Designing a nanobody against an IrrE N-terminal-like domain

The target was an IrrE N-terminal-like domain-containing protein from a prokaryotic dsDNA virus.

Target sequence: MKQLYHWEIQSIIDSYDLESIYFITDSSRLKGQYIAEDDAIILNPKQTKKEFTLSLLHEICHALDCKKLGVTKYLKKYNQASQIALHNGLDFYNDNKWEIRAEKFAHREYKLLKFNKKEK

Starting nanobody, numbered sequentially: QVQLVESGGGLVQPGGSLRLSCAASGFIFRRAMVNWYRQVPGQGLEWVTSIANDGGTVYADSVKGRFTVSRDNPKSTVSLQMNSLKPEDTGVYYCMAARPFSPGDKHWGQGTQVTVSS

Predicted starting complex, target first:
Amino acid sequence: MKQLYHWEIQSIIDSYDLESIYFITDSSRLKGQYIAEDDAIILNPKQTKKEFTLSLLHEICHALDCKKLGVTKYLKKYNQASQIALHNGLDFYNDNKWEIRAEKFAHREYKLLKFNKKEK
Amino acid sequence: QVQLVESGGGLVQPGGSLRLSCAASGFIFRRAMVNWYRQVPGQGLEWVTSIANDGGTVYADSVKGRFTVSRDNPKSTVSLQMNSLKPEDTGVYYCMAARPFSPGDKHWGQGTQVTVSS
Repeated sequence: MKQLYHWEIQSIIDSYDLESIYFITDSSRLKGQYIAEDDAIILNPKQTKKEFTLSLLHEICHALDCKKLGVTKYLKKYNQASQIALHNGLDFYNDNKWEIRAEKFAHREYKLLKFNKKEK
Repeated sequence: QVQLVESGGGLVQPGGSLRLSCAASGFIFRRAMVNWYRQVPGQGLEWVTSIANDGGTVYADSVKGRFTVSRDNPKSTVSLQMNSLKPEDTGVYYCMAARPFSPGDKHWGQGTQVTVSS
């Protein structure tokens, strides 16, 4: 089978001390989404195992940053970063520093998971 | 279904004013950033202003001091007050709603024409 089992997803989430986070799947057009107000991660199950794992790790980074700063402060800083990108003629999502940070986190953490899983 | 509808465009003389409105439905409006863009003839899409869910605003340098964006969350509307209009403000004005942390989840209106001409 090509997708992560639910227990594997939960094991990854738990390793980052995010035990209270809501995790749901949705076959929407989005690969993934973090909802700070609800402390929820939504992932599209119609992705390869690699893409799904990267999407999960990306949203985990948002959840960790939100936990550190608190919901109100994190949302304010995220919105400011999007508005700065727009003012500079850039993309409100792809050039948002928090999204760039989450993407780098996902790729770094994915390599660590792949290295650790080679014996399984 | 998500829908954004712009209104309030028209023909106005230089120095005049217009007030555009963007009415939203089908999503949690209070959680969205709303942006105004304009399509200027012969040029690409130009960002005009942004209003965040907390009411924070930012403006393109070309409109700062002349345009004011505001939102009414109970009515799910955003307004753009345009004062001291210039011929270079001519274009089709679009509102766009985007949710935080959502890759490419953009919802666009159909646009409203603004023409500044003597």

All structures and binding effects here are a prediction model's presumably sensible estimates, not measurements.

Step 1. A98F and F101L changed CDR3, where Ala98 touched the target's Phe92 and Phe101 lay against its His62, Tyr74, Leu75 and Tyr78. The calculation strongly favored the pair, which became the baseline. Phe98 stayed on Phe92, while Leu101 traded Leu75 for Tyr34 and kept a backbone hydrogen bond to Tyr78. Both may have fitted these aromatic surroundings better.

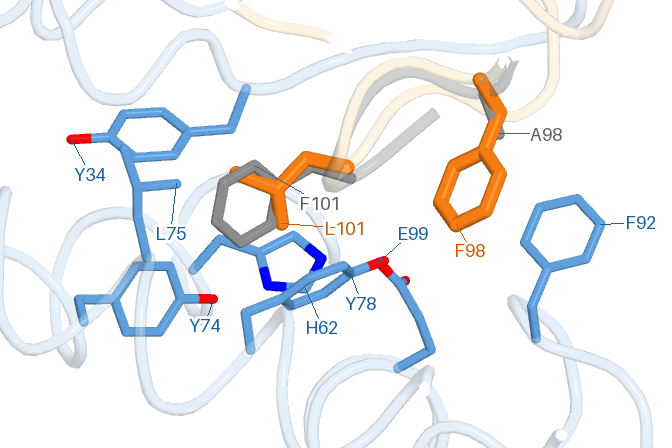
F101L and A98F near target Tyr34, Tyr78 and Phe92, with old side chains gray, new ones orange and target residues blue. Throughout, dashed lines are the polar contacts of just the one model drawn; a bond that most other predictions lack is treated as absent in the text.

Step 2. I28T, L101F and K106E replaced the non-contacting Ile28, the leucine in the target's aromatic pocket, and a lysine on its Phe92. Binding was predicted to weaken, so the baseline stayed. Phe101 regained Leu75 and Glu106 still touched Phe92; the contacts did not explain the decline.

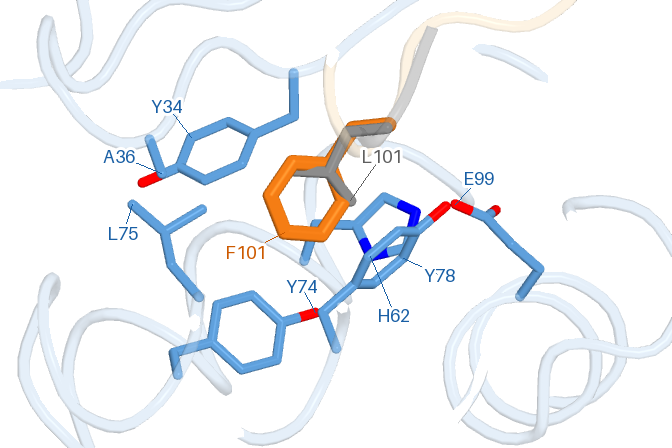
L101F among target Tyr34, His62, Tyr74, Leu75 and Tyr78.

Step 3. R31G removed a CDR1 arginine resting on the target's Glu37, and I51V shortened a CDR2 residue grazing its Gln83. These were expected to hurt and were dropped. Val51 behaved like isoleucine, but Gly31 lost contact, suggesting that this acidic patch suited a long, positive side chain.

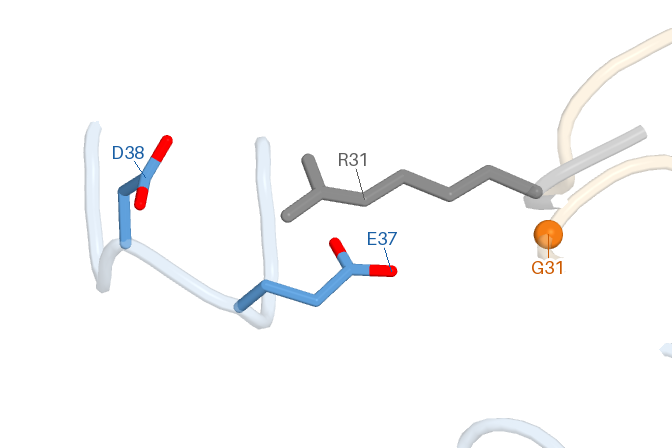
R31G beside target Glu37 and Asp38.

Step 4. G56D and P103R replaced a glycine whose backbone bonded to the target's Gln83 and a proline on its Tyr93. Predicted binding improved, and both were kept. Asp56 retained its bond and formed a salt bridge with Lys76; Arg103 added Leu30, despite the like charge of nearby Lys31. Either could have supplied the gain.

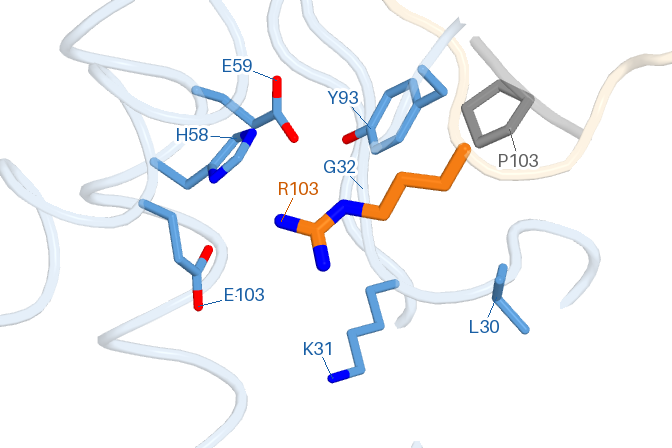
P103R near target Leu30, Lys31, Glu59 and Tyr93.

Step 5. V34I, N53S and K106A altered the non-contacting Val34, an asparagine hydrogen-bonded to the target's Asn79, and the lysine on its Phe92. The calculation favored the set, making it the baseline. Ser53 kept the bond, Ile34 stayed off the target and Ala106 only brushed Phe92. The benefit may have been indirect, since the binder's Arg31 now paired with Glu37 and its Arg103 bonded to the Gly32 backbone.

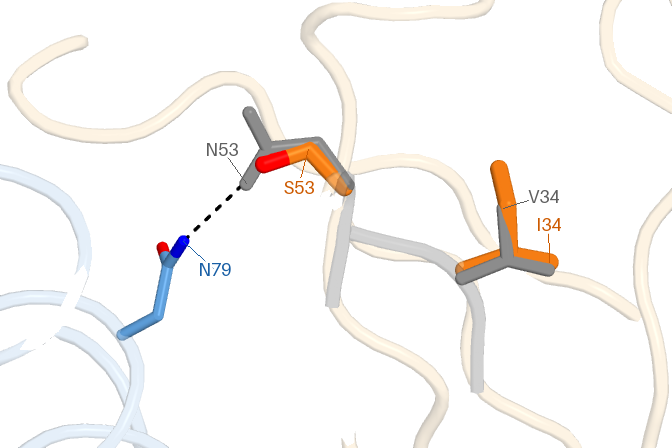
N53S and V34I, with target Asn79.

Step 6. R31N and R103L exchanged two arginines, the first salt-bridged to the target's Glu37 and Asp38, the second to its Glu59. The pair was predicted to impair binding and was discarded. Asn31 hardly reached Glu37, and Leu103 lay against Lys31, Gly32 and Tyr93 without polar bonds. Lost charge pairing was the likely cost.

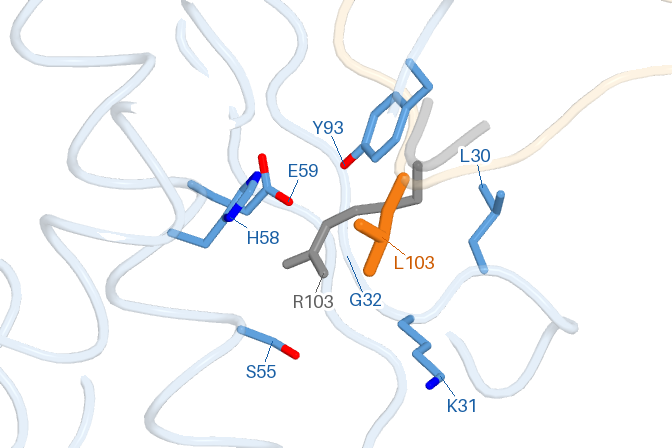
R103L near target Gly32, Glu59 and Tyr93.

Step 7. R31Y, M33F and S53D changed that first arginine, a methionine spanning the target's Asn79, Ser82 and Gln83, and the serine bonded to Asn79. The calculation heavily disfavored them, leaving the baseline intact. Tyr31 made no salt bridges, Phe33 sat on Leu75 and Asn79, and Asp53 approached the negative Glu37. Framework Trp47 also left the target's Leu86 and His87, so bulk and repulsion may have shifted the nanobody.

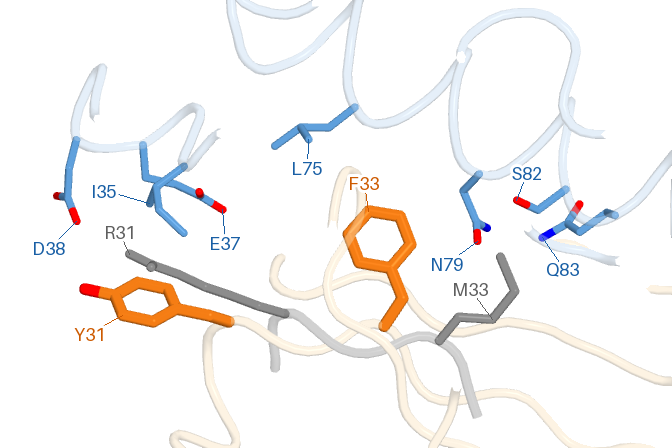
M33F and R31Y near target Glu37, Asp38, Leu75 and Asn79.

Step 8. A32V enlarged a residue with no steady contact, and M33L replaced the methionine on the target's Asn79, Ser82 and Gln83. Predicted binding was essentially unchanged, and neither was adopted. Val32 remained out of contact and Leu33 touched only Gln83, so methionine's wider reach seemed dispensable.

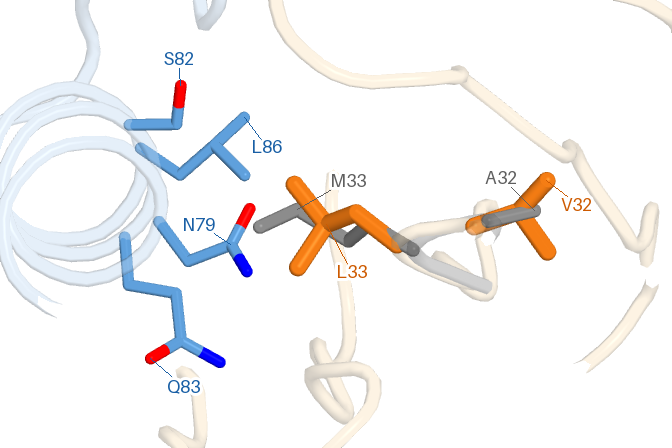
M33L and A32V, with target Asn79, Ser82 and Gln83.

Step 9. M33N, A52E and D54Y replaced that methionine, an alanine on the target's Asn79, and an aspartate paired with its Lys76. They were expected to hurt, and the baseline held. Asn33 bonded to Asn79, Glu52 met Asn79 and Gln83, and Tyr54 covered Thr72, Leu75 and Lys76. This apparently could not offset losing the Lys76 salt bridge and Asp56's backbone bond to the target's Gln83.

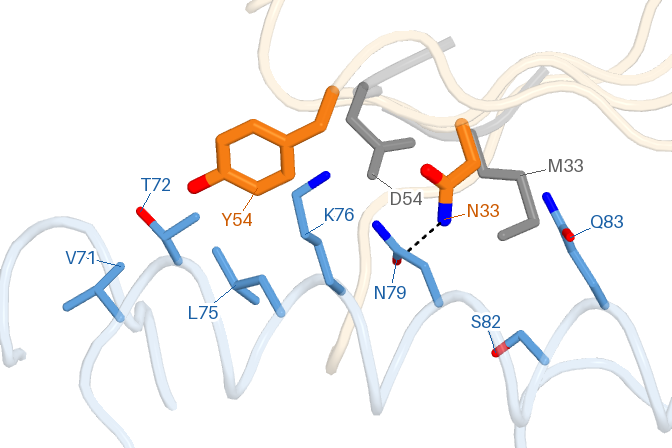
D54Y and M33N near target Thr72, Leu75, Lys76 and Asn79.

Step 10. F29L, M33L and T57D involved the non-contacting Phe29, the same methionine, and a threonine skimming the target's Gln83. The calculation was indifferent, so nothing was carried forward. Leu33 again touched only Gln83, and the other two stayed peripheral. The binder's Arg99 lost a salt bridge to Glu37 at no evident net cost.

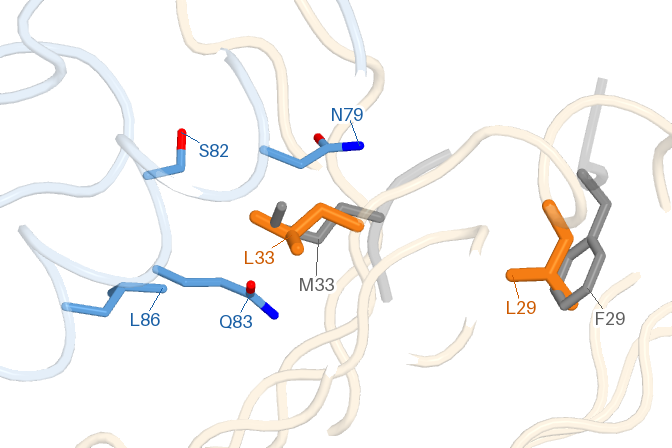
M33L and F29L, with target Asn79, Gln83 and Leu86.

Step 11. N35Y and Y59I changed residues that only grazed the target's Leu86 and His87, respectively. Binding was predicted to weaken sharply, and both were rejected. Tyr35 reached Leu86 and Phe92 while Ile59 stayed marginal, but framework Asp61 lost its hydrogen bond to His87. The larger ring may have wedged neighboring contacts apart.

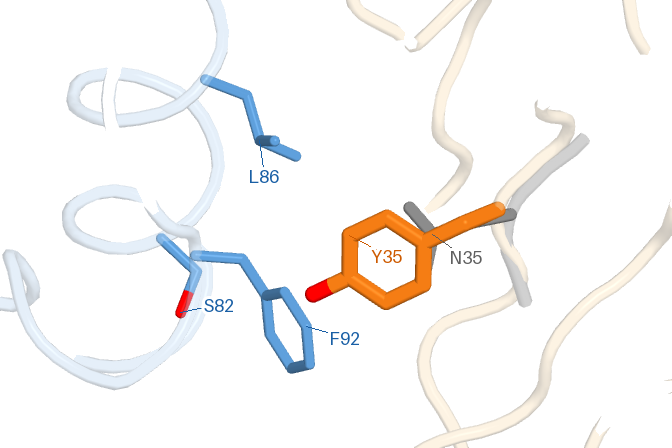
N35Y beside target Ser82, Leu86 and Phe92.

Step 12. D54R and R99M replaced the salt-bridge partners of the target's Lys76 and Glu37, respectively. The pair was expected to hurt badly and was set aside. No reliable binding arrangement emerged, so new contacts could not be read. Placing a positive charge by Lys76 was one plausible cause.

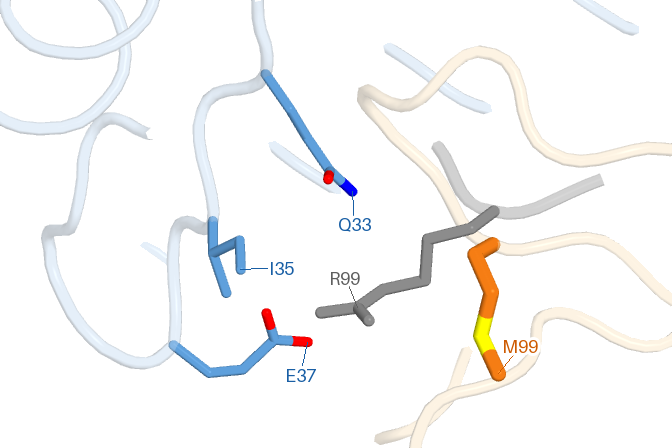
R99M near target Gln33, Ile35 and Glu37.

Step 13. M33L, R99Y and G104E altered the methionine on the target's Asn79, Ser82 and Gln83, the arginine paired with its Glu37, and a glycine brushing its Phe92 and Tyr93. Together they were predicted to strengthen binding and became the baseline. Leu33 touched Asn79, Tyr99 had no steady partner, and Glu104 lay on Leu30 and bonded to its backbone. The binder's Phe98 also gained Ser82 and Leu86. Glu104's new anchor may have helped, and Arg99's salt bridge appeared unnecessary.

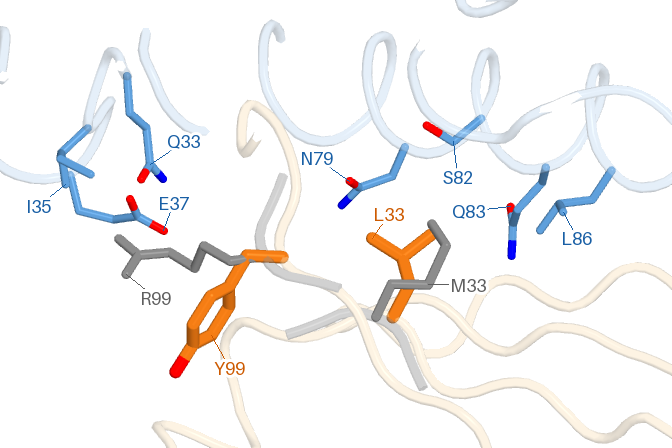
M33L and R99Y near target Glu37, Asn79 and Gln83.

Step 14. S50R, S53G and F98Y changed a serine hydrogen-bonded to the target's Gln83, another just reaching its Asn79, and the phenylalanine on its Ser82, Leu86 and Phe92. The calculation strongly disfavored the set, which was dropped. Arg50 lost the bond, Gly53 made no contact, and both Tyr98 and Trp47 left the target's Leu86. Crowding by arginine, or a hydroxyl in a nonpolar patch, could have been responsible.

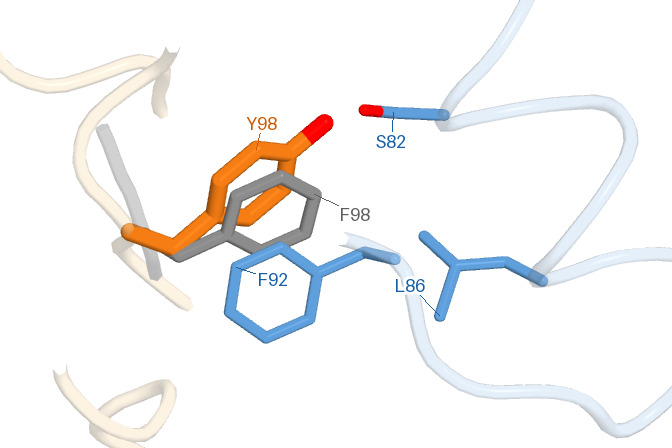
F98Y beside target Ser82, Leu86 and Phe92.

Step 15. N35Y, S50D and L101F replaced the asparagine near the target's Leu86, the serine bonded to its Gln83, and the leucine in its aromatic pocket. Predicted binding was severely impaired, and the baseline stood. The model could not place the nanobody with confidence. Tyr35 and Phe101 had each appeared in a disfavored design before, but no single cause could be isolated.

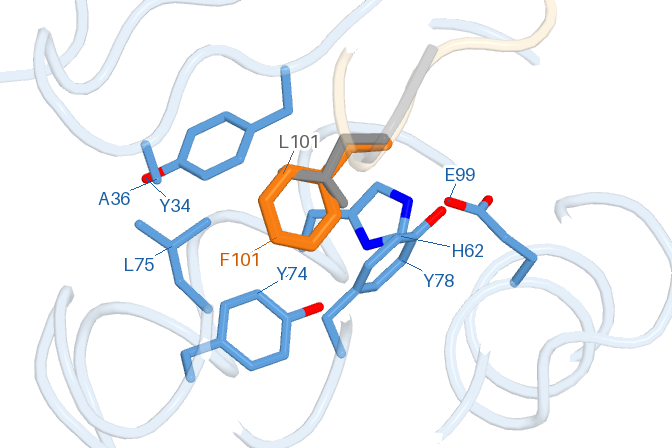
L101F among target Tyr34, His62, Tyr74 and Tyr78.

Step 16. P100L, S102W and R103K changed a proline on the target's Leu75 and Tyr78, a serine skimming its Gln33 and Tyr93, and the arginine bonded to its Gly32, Glu59 and Tyr93. They were expected to hurt greatly and were not kept. Leu100 made only faint contact, Trp102 rested on Gln33, and Lys103 held only Tyr93. Proline's rigidity and arginine's branched hydrogen-bonding tip may both have mattered.

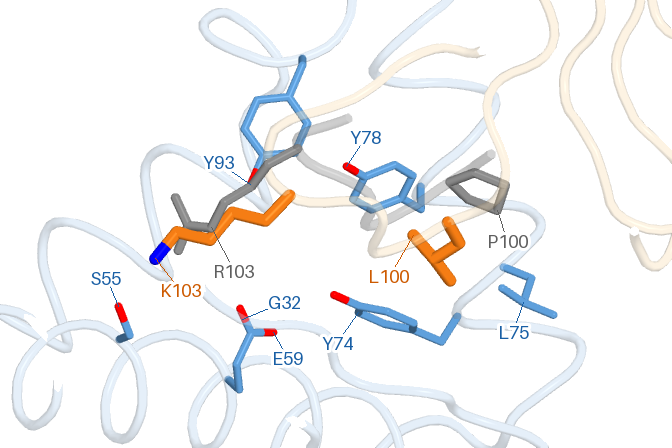
R103K and P100L near target Glu59, Leu75, Tyr78 and Tyr93.

Step 17. D56H and R103F replaced the aspartate paired with the target's Lys76 and the arginine paired with its Glu59. The calculation disfavored them, so the baseline remained. His56 bonded to Gln83 and Phe103 lay on Leu30 and Tyr93, but both salt bridges vanished, as did the one from the binder's Asp54 to Lys76. Neutral rings seemed poor stand-ins for these charges.

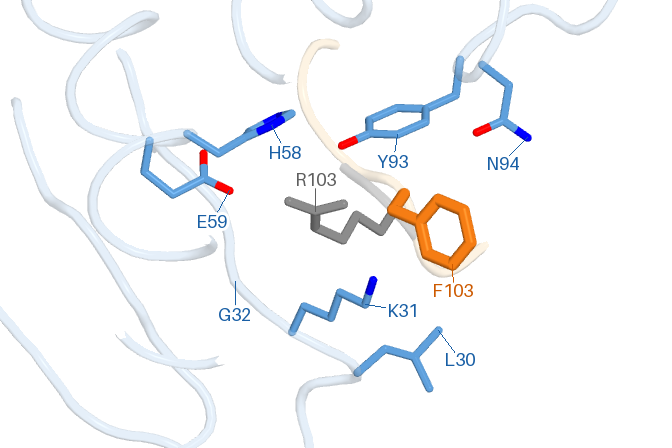
R103F near target Leu30, Glu59 and Tyr93.

The best design came from step 13 and was predicted to bind far better than the start, with a confidently modelled interface. It carried M33L, V34I, N53S, G56D, A98F, R99Y, F101L, P103R, G104E and K106A.

Final sequence: QVQLVESGGGLVQPGGSLRLSCAASGFIFRRALINWYRQVPGQGLEWVTSIASDGDTVYADSVKGRFTVSRDNPKSTVSLQMNSLKPEDTGVYYCMAFYPLSREDAHWGQGTQVTVSS

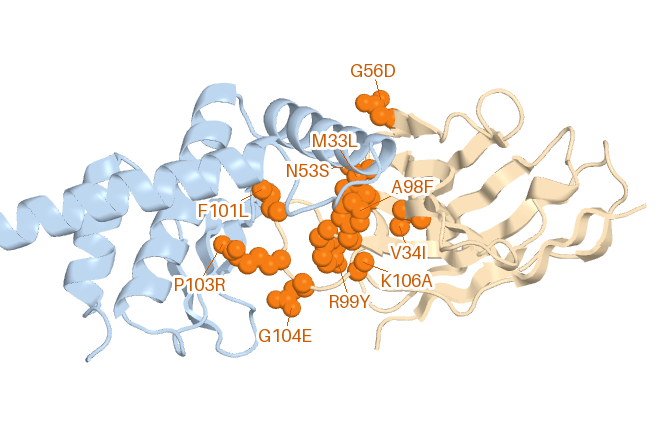
The final complex, with the target pale blue, the binder pale orange and substituted side chains as orange spheres.

Because substitutions came in groups, single-position preferences remained inferences. The predictions favored a nonpolar CDR3 core: Phe98 on the target's Leu86 and Phe92, Pro100 on its Leu75 and Tyr78, and Leu101 among its Tyr34, His62, Tyr74 and Tyr78. Around that core they favored complementary charges, with binder Arg31 facing Glu37, Arg103 facing Glu59, and Asp54 and Asp56 facing Lys76. The binder's Glu104 held the Leu30 backbone, its small Ser50 bonded to Gln83, and its Trp47 and Asp61 engaged His87. Binder position 33 accepted methionine or leucine. The designs to avoid, by these predictions, had rings at binder positions 33, 35 or 101, a charge at 50, aspartate at 53, or a replacement for Arg31, Arg103, Asp54 or Asp56.